# Fitting a helical minibinder to a protein-tyrosine phosphatase

This site on a protein-tyrosine phosphatase poses a problem in mixed chemistry. Large aromatic side chains lie among carboxylates and other polar groups, spread over loops and short stretches of helix. A binder must cover the rings without stranding the neighboring charges away from water.

The target sequence is: MKRICFVCLGNICRSPMAEFVMKKLDTKHQLEVESRATSNWEHGNPIHKGTRAIFDKYAIPYDSKKRSQMITTKDLEDFDVIIGMDEQNVRDLLDLSAGHFDDKIALFREGGVPDPWYTGDFEETYTLVKTGCLDWLNKLGS

We start from this 66-residue minibinder: QTEAEMKEDFHELREELKELNKEFKGNPEAKKDFEKLRKDFDKAVVKKENLKPYFDMIEDLRKKYQ

Predicted starting complex, target first:
Amino acid sequence: MKRICFVCLGNICRSPMAEFVMKKLDTKHQLEVESRATSNWEHGNPIHKGTRAIFDKYAIPYDSKKRSQMITTKDLEDFDVIIGMDEQNVRDLLDLSAGHFDDKIALFREGGVPDPWYTGDFEETYTLVKTGCLDWLNKLGS
Amino acid sequence: QTEAEMKEDFHELREELKELNKEFKGNPEAKKDFEKLRKDFDKAVVKKENLKPYFDMIEDLRKKYQ
Repeated sequence: MKRICFVCLGNICRSPMAEFVMKKLDTKHQLEVESRATSNWEHGNPIHKGTRAIFDKYAIPYDSKKRSQMITTKDLEDFDVIIGMDEQNVRDLLDLSAGHFDDKIALFREGGVPDPWYTGDFEETYTLVKTGCLDWLNKLGS
Repeated sequence: QTEAEMKEDFHELREELKELNKEFKGNPEAKKDFEKLRKDFDKAVVKKENLKPYFDMIEDLRKKYQ
């Protein structure tokens, strides 16, 4: 079973959305899906209300006890694929990897996913996340 | 600067950047400058650099487009 990790700056908006959208899309249960942050400033905080509203609106099951946690060097070792939600997330992950795990680190989609903390547009985030998760599921599920 | 002060600065700056983005709605030049500042801020956050200069940078950018 392949273990994948979605990563954004805070692990409260984008990467938790990708985590639970992918879990819903993975109807064959081929993946273990988690998410992390590149920083610890949201550590221990719940999924953002905007992302929870998306989950409620589109009937996406999620773990209401999920809390933000920063990615560790052990996570880099343990996950099979680590997916940054934008190009800056990928650059920060490559810096953390220090050349040891670079081949597992990828960008979620061309152009990345804009941070809805700043845009306020969680519907746009959902559209991009759902499309990207379908693409990733096809690549990882084959 | 203490970790508690840095965490408070982080959250205050995130709120200020969110408001700045709203103020720049409909202004592509301002949005371009906002994105540059936002990217620099996010990098500084990950590297745990001093965030206090970003308060002045946000205010300077707000004044540029008043």

Every structure and outcome here is a computed prediction, and nothing has been measured in an assay.

Initially, the binder's first helix lies against target Trp41, Trp117 and Tyr118, with binder Arg14 pairing with target Asp115. The second helix also meets Trp41 and Tyr118, along with target Leu9, Gln88 and Asp92. All mutations are in the binder, and we compare each candidate with the parent sequence, the best design up to that point.

## 1. p.Glu15Asp and p.Asp42Leu

This candidate scores far below the parent sequence. Binder Glu15 originally rests against target Trp117, and binder Asp42 against target Leu9. One mutation shortens an acid and the other replaces an acid with hydrocarbon, but no reliable complex emerges, so we cannot say which matters.

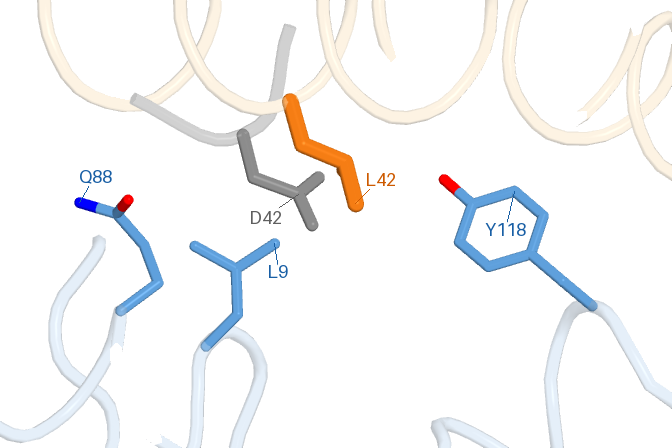
The p.Asp42Leu site near target Leu9, Gln88 and Tyr118, with the old side chain gray, the new one orange and target residues blue. Only one of the repeated predictions is pictured each time, with dashes for its possible hydrogen bonds; the discussion ignores those that don't recur across predictions.

## 2. p.Phe34Leu and p.Lys48Glu

The calculation strongly disfavors this pair. In the parent sequence, binder Phe34 lies against target Tyr118, while Lys48, in a binder loop, grazes target Asn40 and Trp41. Either losing the ring or reversing the charge could be responsible, and the candidate's placement is too uncertain to tell.

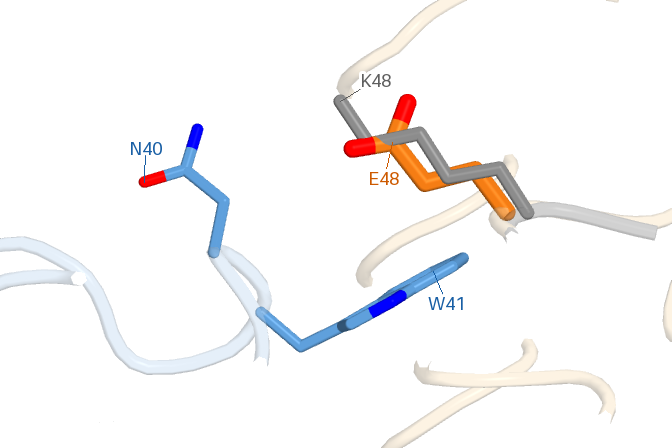
Mutation p.Lys48Glu beside target Asn40 and Trp41.

## 3. p.Leu17Met and p.Val46Asn

Here we have a predicted loss. Binder Met17 keeps leucine's contact with target Tyr118, and binder Asn46 adds a hydrogen bond to target Asp92, which valine only touches. However, binder Asp42 leaves target Leu9, and binder Arg14 loses a backbone hydrogen bond with target Trp117. A new polar contact need not improve the whole interface.

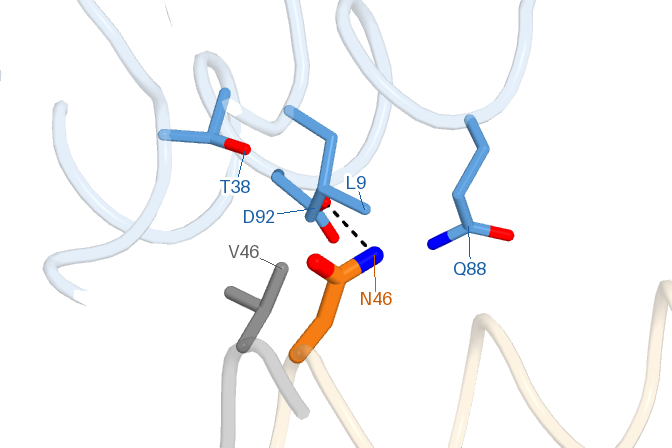
Mutation p.Val46Asn among target Leu9, Thr38, Gln88 and Asp92.

## 4. p.Asn21Tyr and p.Lys43His

Together these are predicted to be advantageous. Binder Tyr21 trades asparagine's hydrogen bond to the backbone of target Tyr118 for packing against Tyr118 and Thr119. Binder His43 hydrogen-bonds to target Asp92, where lysine merely brushes Gln88. Broader ring coverage and a well-placed donor are both plausible contributors, and both mutations enter the parent sequence.

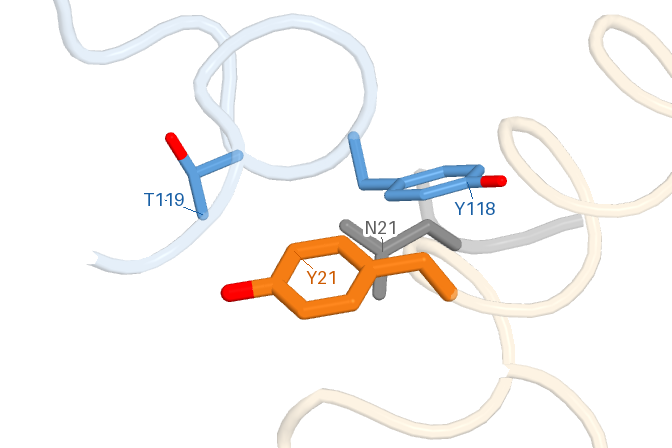
Mutation p.Asn21Tyr beside target Tyr118 and Thr119.

## 5. p.Val46Lys and p.Glu59Lys

The pair is predicted to be severely damaging, with no dependable binding geometry. Binder Val46 sits against target Thr38 and Asp92, whereas Glu59, in the binder's third helix, makes no lasting contact. Crowding a charge into the valine's place may be costly, though the other mutation could affect the binder itself.

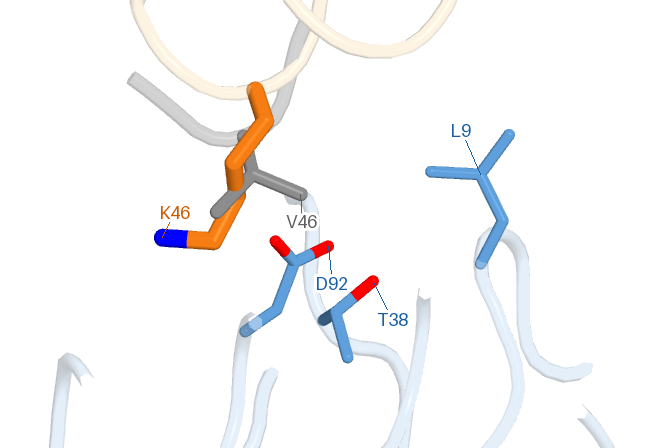
Mutation p.Val46Lys near target Leu9, Thr38 and Asp92.

## 6. p.Lys39Arg

This candidate scores above the parent sequence and replaces it. Binder Lys39 only skims target Glu87 and Gln88, while arginine settles against Gln88. Its flat guanidinium group may make enough contact to offset the nearby positive charge of target Arg91.

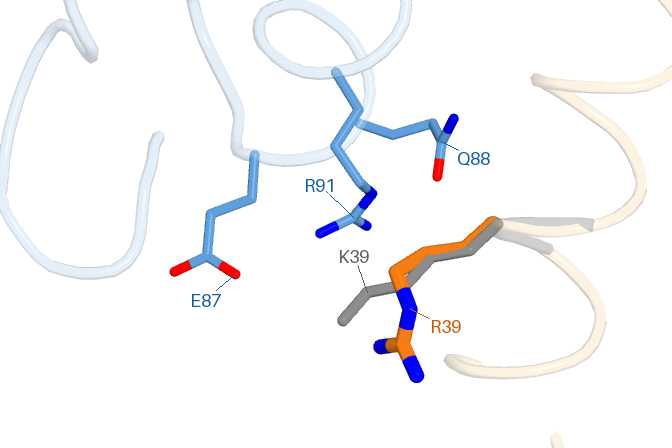
Mutation p.Lys39Arg with target Glu87, Gln88 and Arg91.

## 7. p.Phe34Tyr

One added hydroxyl brings a large predicted loss. The binder's ring now scarcely reaches target Tyr118, and binder Arg38 loses a salt bridge to target Asp86. Polar contacts appear elsewhere, including binder Lys47 with target Asp95, but do not compensate. I infer that the hydroxyl fits poorly here and shifts the packing.

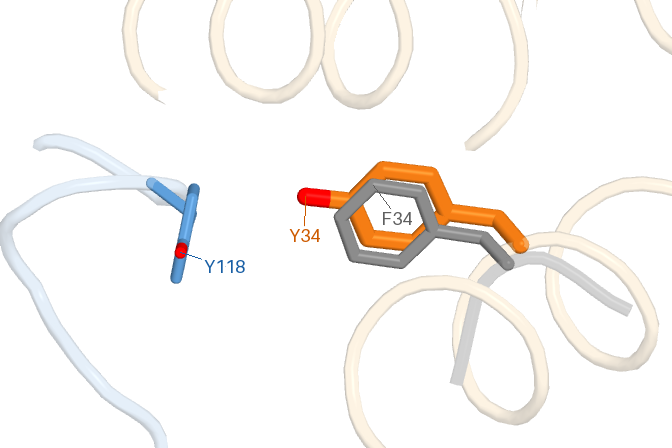
Mutation p.Phe34Tyr next to target Tyr118.

## 8. p.Lys7Gln and p.Arg14Glu

This combination is predicted to be highly deleterious. Binder Gln7 lies on target Trp41, as lysine does. Binder Glu14 still touches target Trp117, but gives up arginine's salt bridge to Asp115 and its hydrogen bonds with Trp117 and Tyr118. It also approaches target Glu42, acid to acid. Charge reversal is the likelier cause, although it is not tested alone.

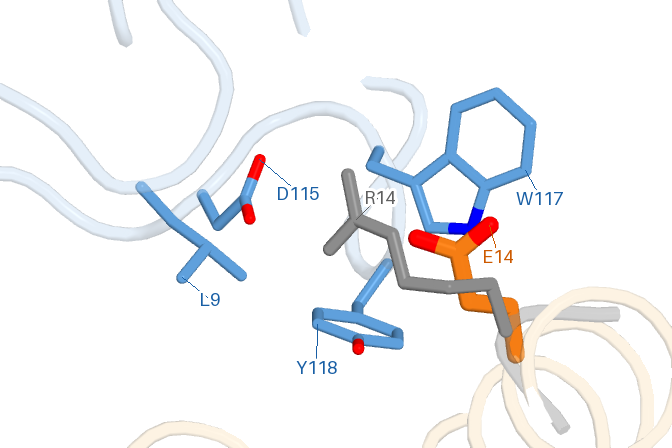
Mutation p.Arg14Glu among target Leu9, Asp115, Trp117 and Tyr118.

## 9. p.Arg14Leu and p.Phe34Tyr

The candidate falls far below the parent sequence in the calculation, and its position on the target is unresolved. Leucine cannot supply binder Arg14's polar bonds to target Asp115 and Tyr118. But p.Phe34Tyr is already strongly disfavored alone, so we learn little about leucine itself.

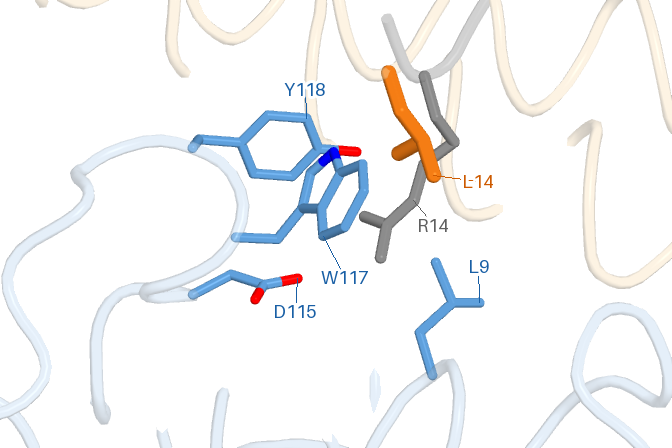
Mutation p.Arg14Leu near target Leu9, Asp115, Trp117 and Tyr118.

## 10. p.His43Tyr

The predicted loss is large. Binder His43 hydrogen-bonds to target Asp92, while tyrosine makes only glancing contact with Gln88, Asp92 and Asp95. Both side chains can donate a hydrogen bond, so reach and geometry probably make the difference.

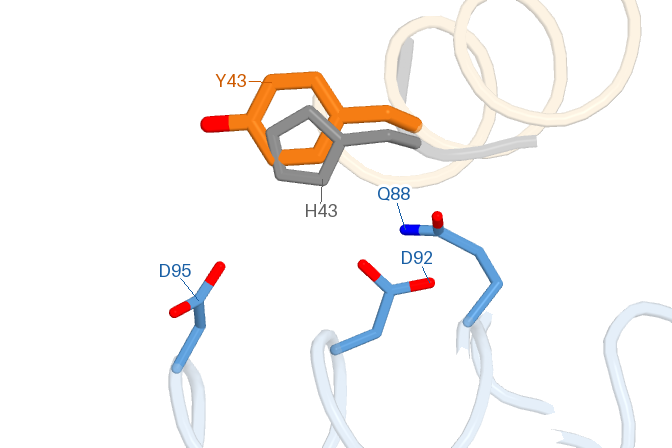
Mutation p.His43Tyr facing target Gln88, Asp92 and Asp95.

## 11. p.Leu17Val

This conservative change is heavily disfavored by the calculation. Binder Val17 still touches target Tyr118, but binder Met6 comes off target Trp41, and binder Asp42 nears the like-charged target Asp115. A shorter, beta-branched residue, less suited to a helix, may unsettle the way the helices sit.

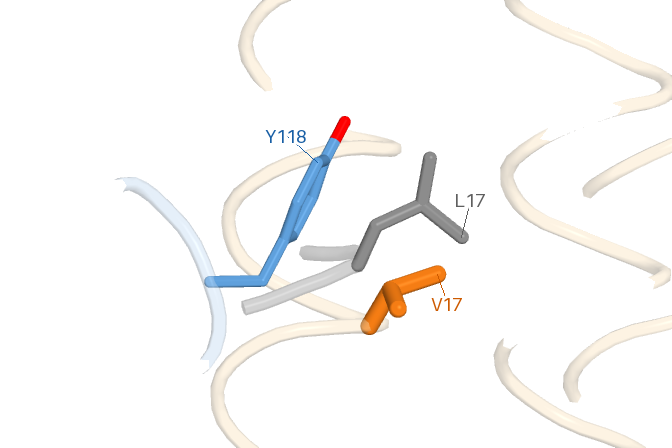
Mutation p.Leu17Val beside target Tyr118.

## 12. p.Val46Trp

Tryptophan is predicted to be tolerated, scoring about level with the parent sequence, which we keep. Binder Trp46 retains valine's contacts with target Thr38 and Asp92 and extends to Met70 and Leu96. Meanwhile, binder Val45 and Lys48 lose hold of target Trp41. The gains and losses appear to cancel.

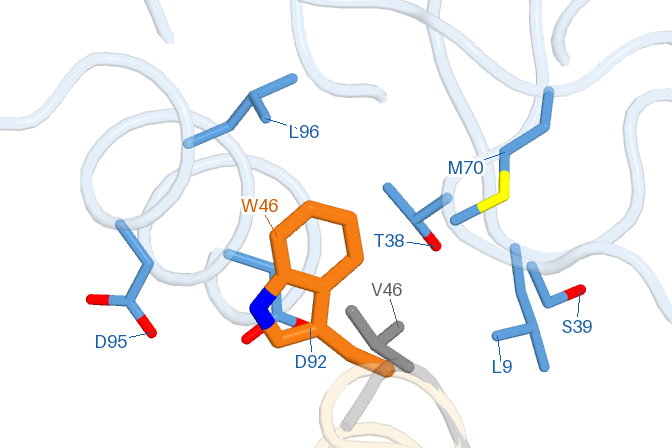
Mutation p.Val46Trp with surrounding target residues, including Thr38, Met70, Asp92 and Leu96.

## 13. p.Arg39Ser and p.Val45Ala

These mutations give a predicted gain, and both are carried forward. Binder Ser39 hydrogen-bonds to target Gln88 and Arg91, removing the arginine's like-charge encounter with Arg91. Binder Ala45 preserves valine's packing and backbone hydrogen bond with target Trp41, and binder His43 now also engages target Gln88. Smaller side chains may let the second helix seat better, but we cannot divide the credit.

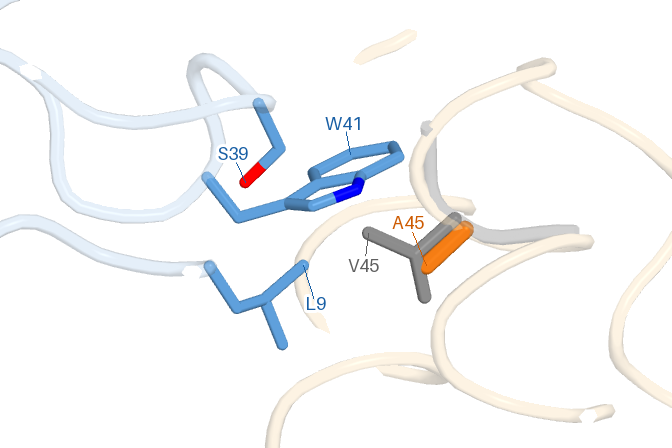
Mutation p.Val45Ala near target Leu9, Ser39 and Trp41.

## 14. p.Glu3Lys and p.His11Ala

The pair is predicted to be neutral, and the parent sequence stays. Binder position 3 has no stable target contact with either charge, and alanine removes only the faint contact of binder His11 with target Trp41 and Glu42. Binder Arg14 also loses its salt bridge to target Asp115, suggesting that this bond is not indispensable by itself.

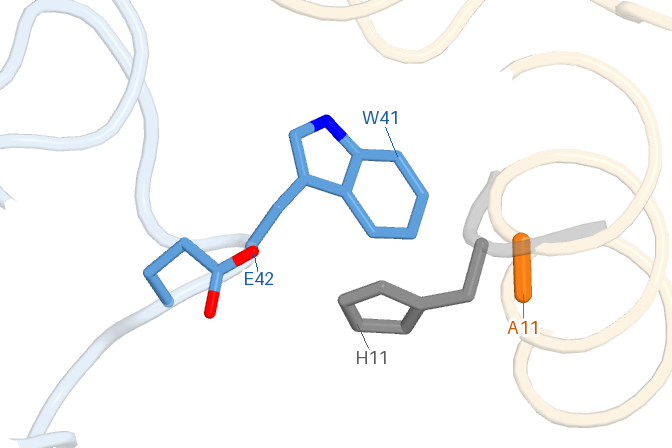
Mutation p.His11Ala opposite target Trp41 and Glu42.

## 15. p.Arg38Lys and p.Val46Ile

This candidate scores far below the parent sequence. Binder Lys38 stays against target Tyr118 but lacks arginine's salt bridge to Asp86. Binder Ile46 adds target Leu9 to valine's contacts, while binder His43 lets go of target Gln88. Since position 46 accepts tryptophan, bulk alone is an unlikely explanation. The lost salt bridge or isoleucine's shape may matter.

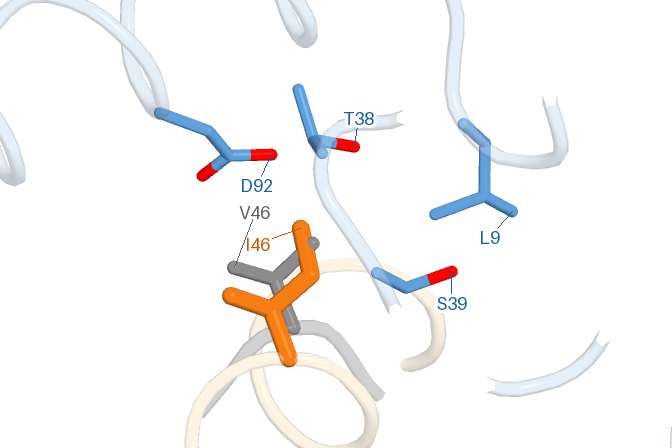
Mutation p.Val46Ile among target Leu9, Thr38, Ser39 and Asp92.

## 16. p.Asp42Trp

This mutation is predicted to be very damaging, and no credible arrangement of the complex results. Binder Asp42 rests on target Leu9, near the acidic Asp86. Removing its charge might ease repulsion, but the position may need a small polar group, which would also fit the earlier result involving leucine.

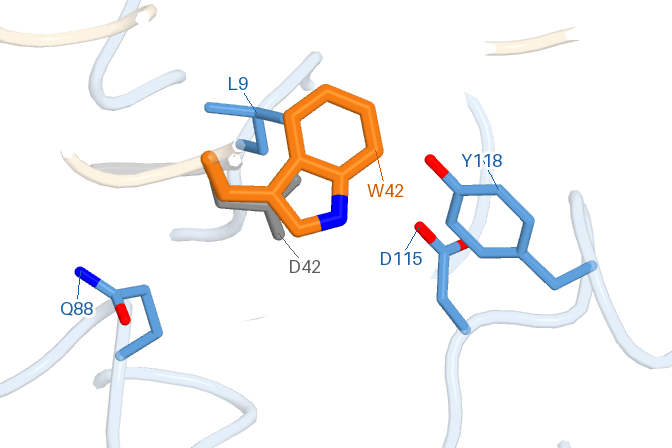
Mutation p.Asp42Trp near target Leu9, Gln88, Asp115 and Tyr118.

## 17. p.Lys18Met and p.Tyr21Gln

The calculation disfavors these by a wide margin. Binder Met18 keeps lysine's contact with target Tyr118 but loses Trp117. Binder Gln21 touches target Tyr118 and Thr119, just as tyrosine does. The contacts alone explain little, though a flexible amide may cover that surface less well than a ring.

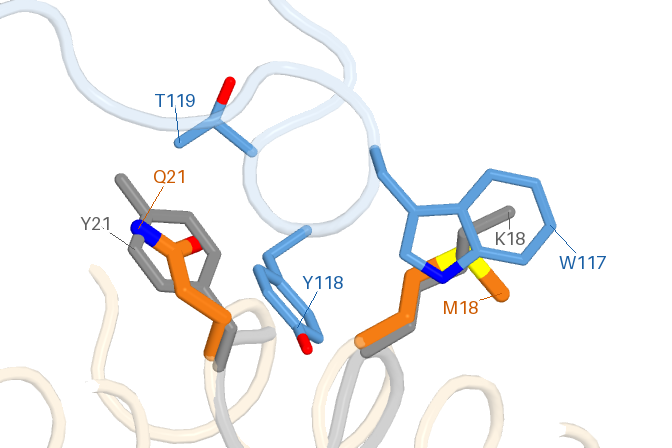
Mutations p.Tyr21Gln and p.Lys18Met with target Trp117, Tyr118 and Thr119.

## 18. p.His11Phe and p.Lys18Ala

This pair is predicted to be beneficial, and we keep both. Binder Phe11 lies against target Trp41 and Glu42, which histidine hardly reaches. Binder Ala18 touches target Tyr118 but gives up Trp117, and binder Asp42 gains a hydrogen bond to Tyr118. The new aromatic packing is a plausible contributor, though it is not isolated. The result also suggests that the loss in candidate 17 is not simply due to position 18 leaving Trp117.

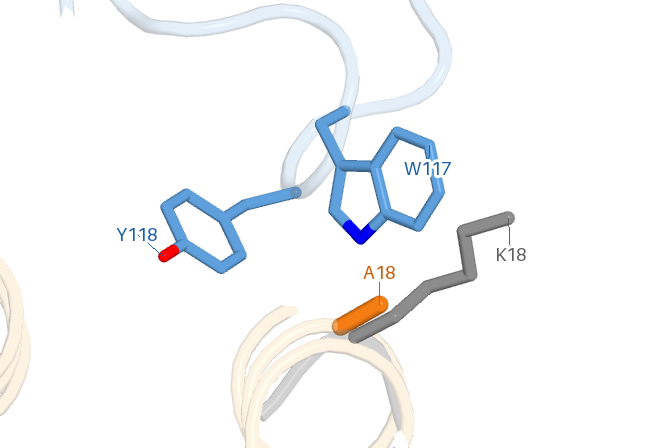
Mutation p.Lys18Ala beside target Trp117 and Tyr118.

## What this target asks of a binder

Candidate 18 is the best design overall: QTEAEMKEDFFELREELAELYKEFKGNPEAKKDFEKLRSDFDHAAVKKENLKPYFDMIEDLRKKYQ

It carries p.His11Phe, p.Lys18Ala, p.Asn21Tyr, p.Lys39Ser, p.Lys43His and p.Val45Ala. It scores far above the starting design, and its interface is predicted with confidence.

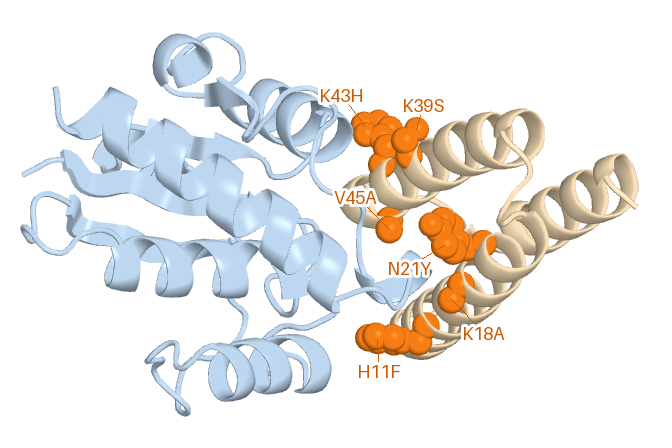
The final complex, with the target pale blue, the binder pale orange and the side chains that differ from the start as orange spheres.

The predictions favor enclosing two target rings. Target Trp41 is covered by binder Met6, Lys7, Phe10, Phe11, Ala45 and Lys48. Target Tyr118 is surrounded by binder Arg14, Leu17, Ala18, Tyr21, Phe34, Arg38 and Asp42. The preferred designs have aromatics at binder positions 11 and 21, with room for alanine at 18 and 45, although each arrives alongside another mutation. Single mutations support leucine over valine at 17 and phenylalanine over tyrosine at 34.

Around the rings, the calculation favors polar groups of the right reach: binder Arg14 toward target Asp115, binder Arg38 toward target Asp86, and binder His43 toward target Gln88 and Asp92. A small serine suits binder position 39 beside target Gln88, and position 46 takes valine or tryptophan.

The predictions argue against tyrosine at binder position 43 and a bulky hydrophobe at 42, and, on evidence from paired mutations, against an acid at 14 or a lysine at 46. Even chemically conservative substitutions can be costly in these models, so judge each one by what happens across the whole interface.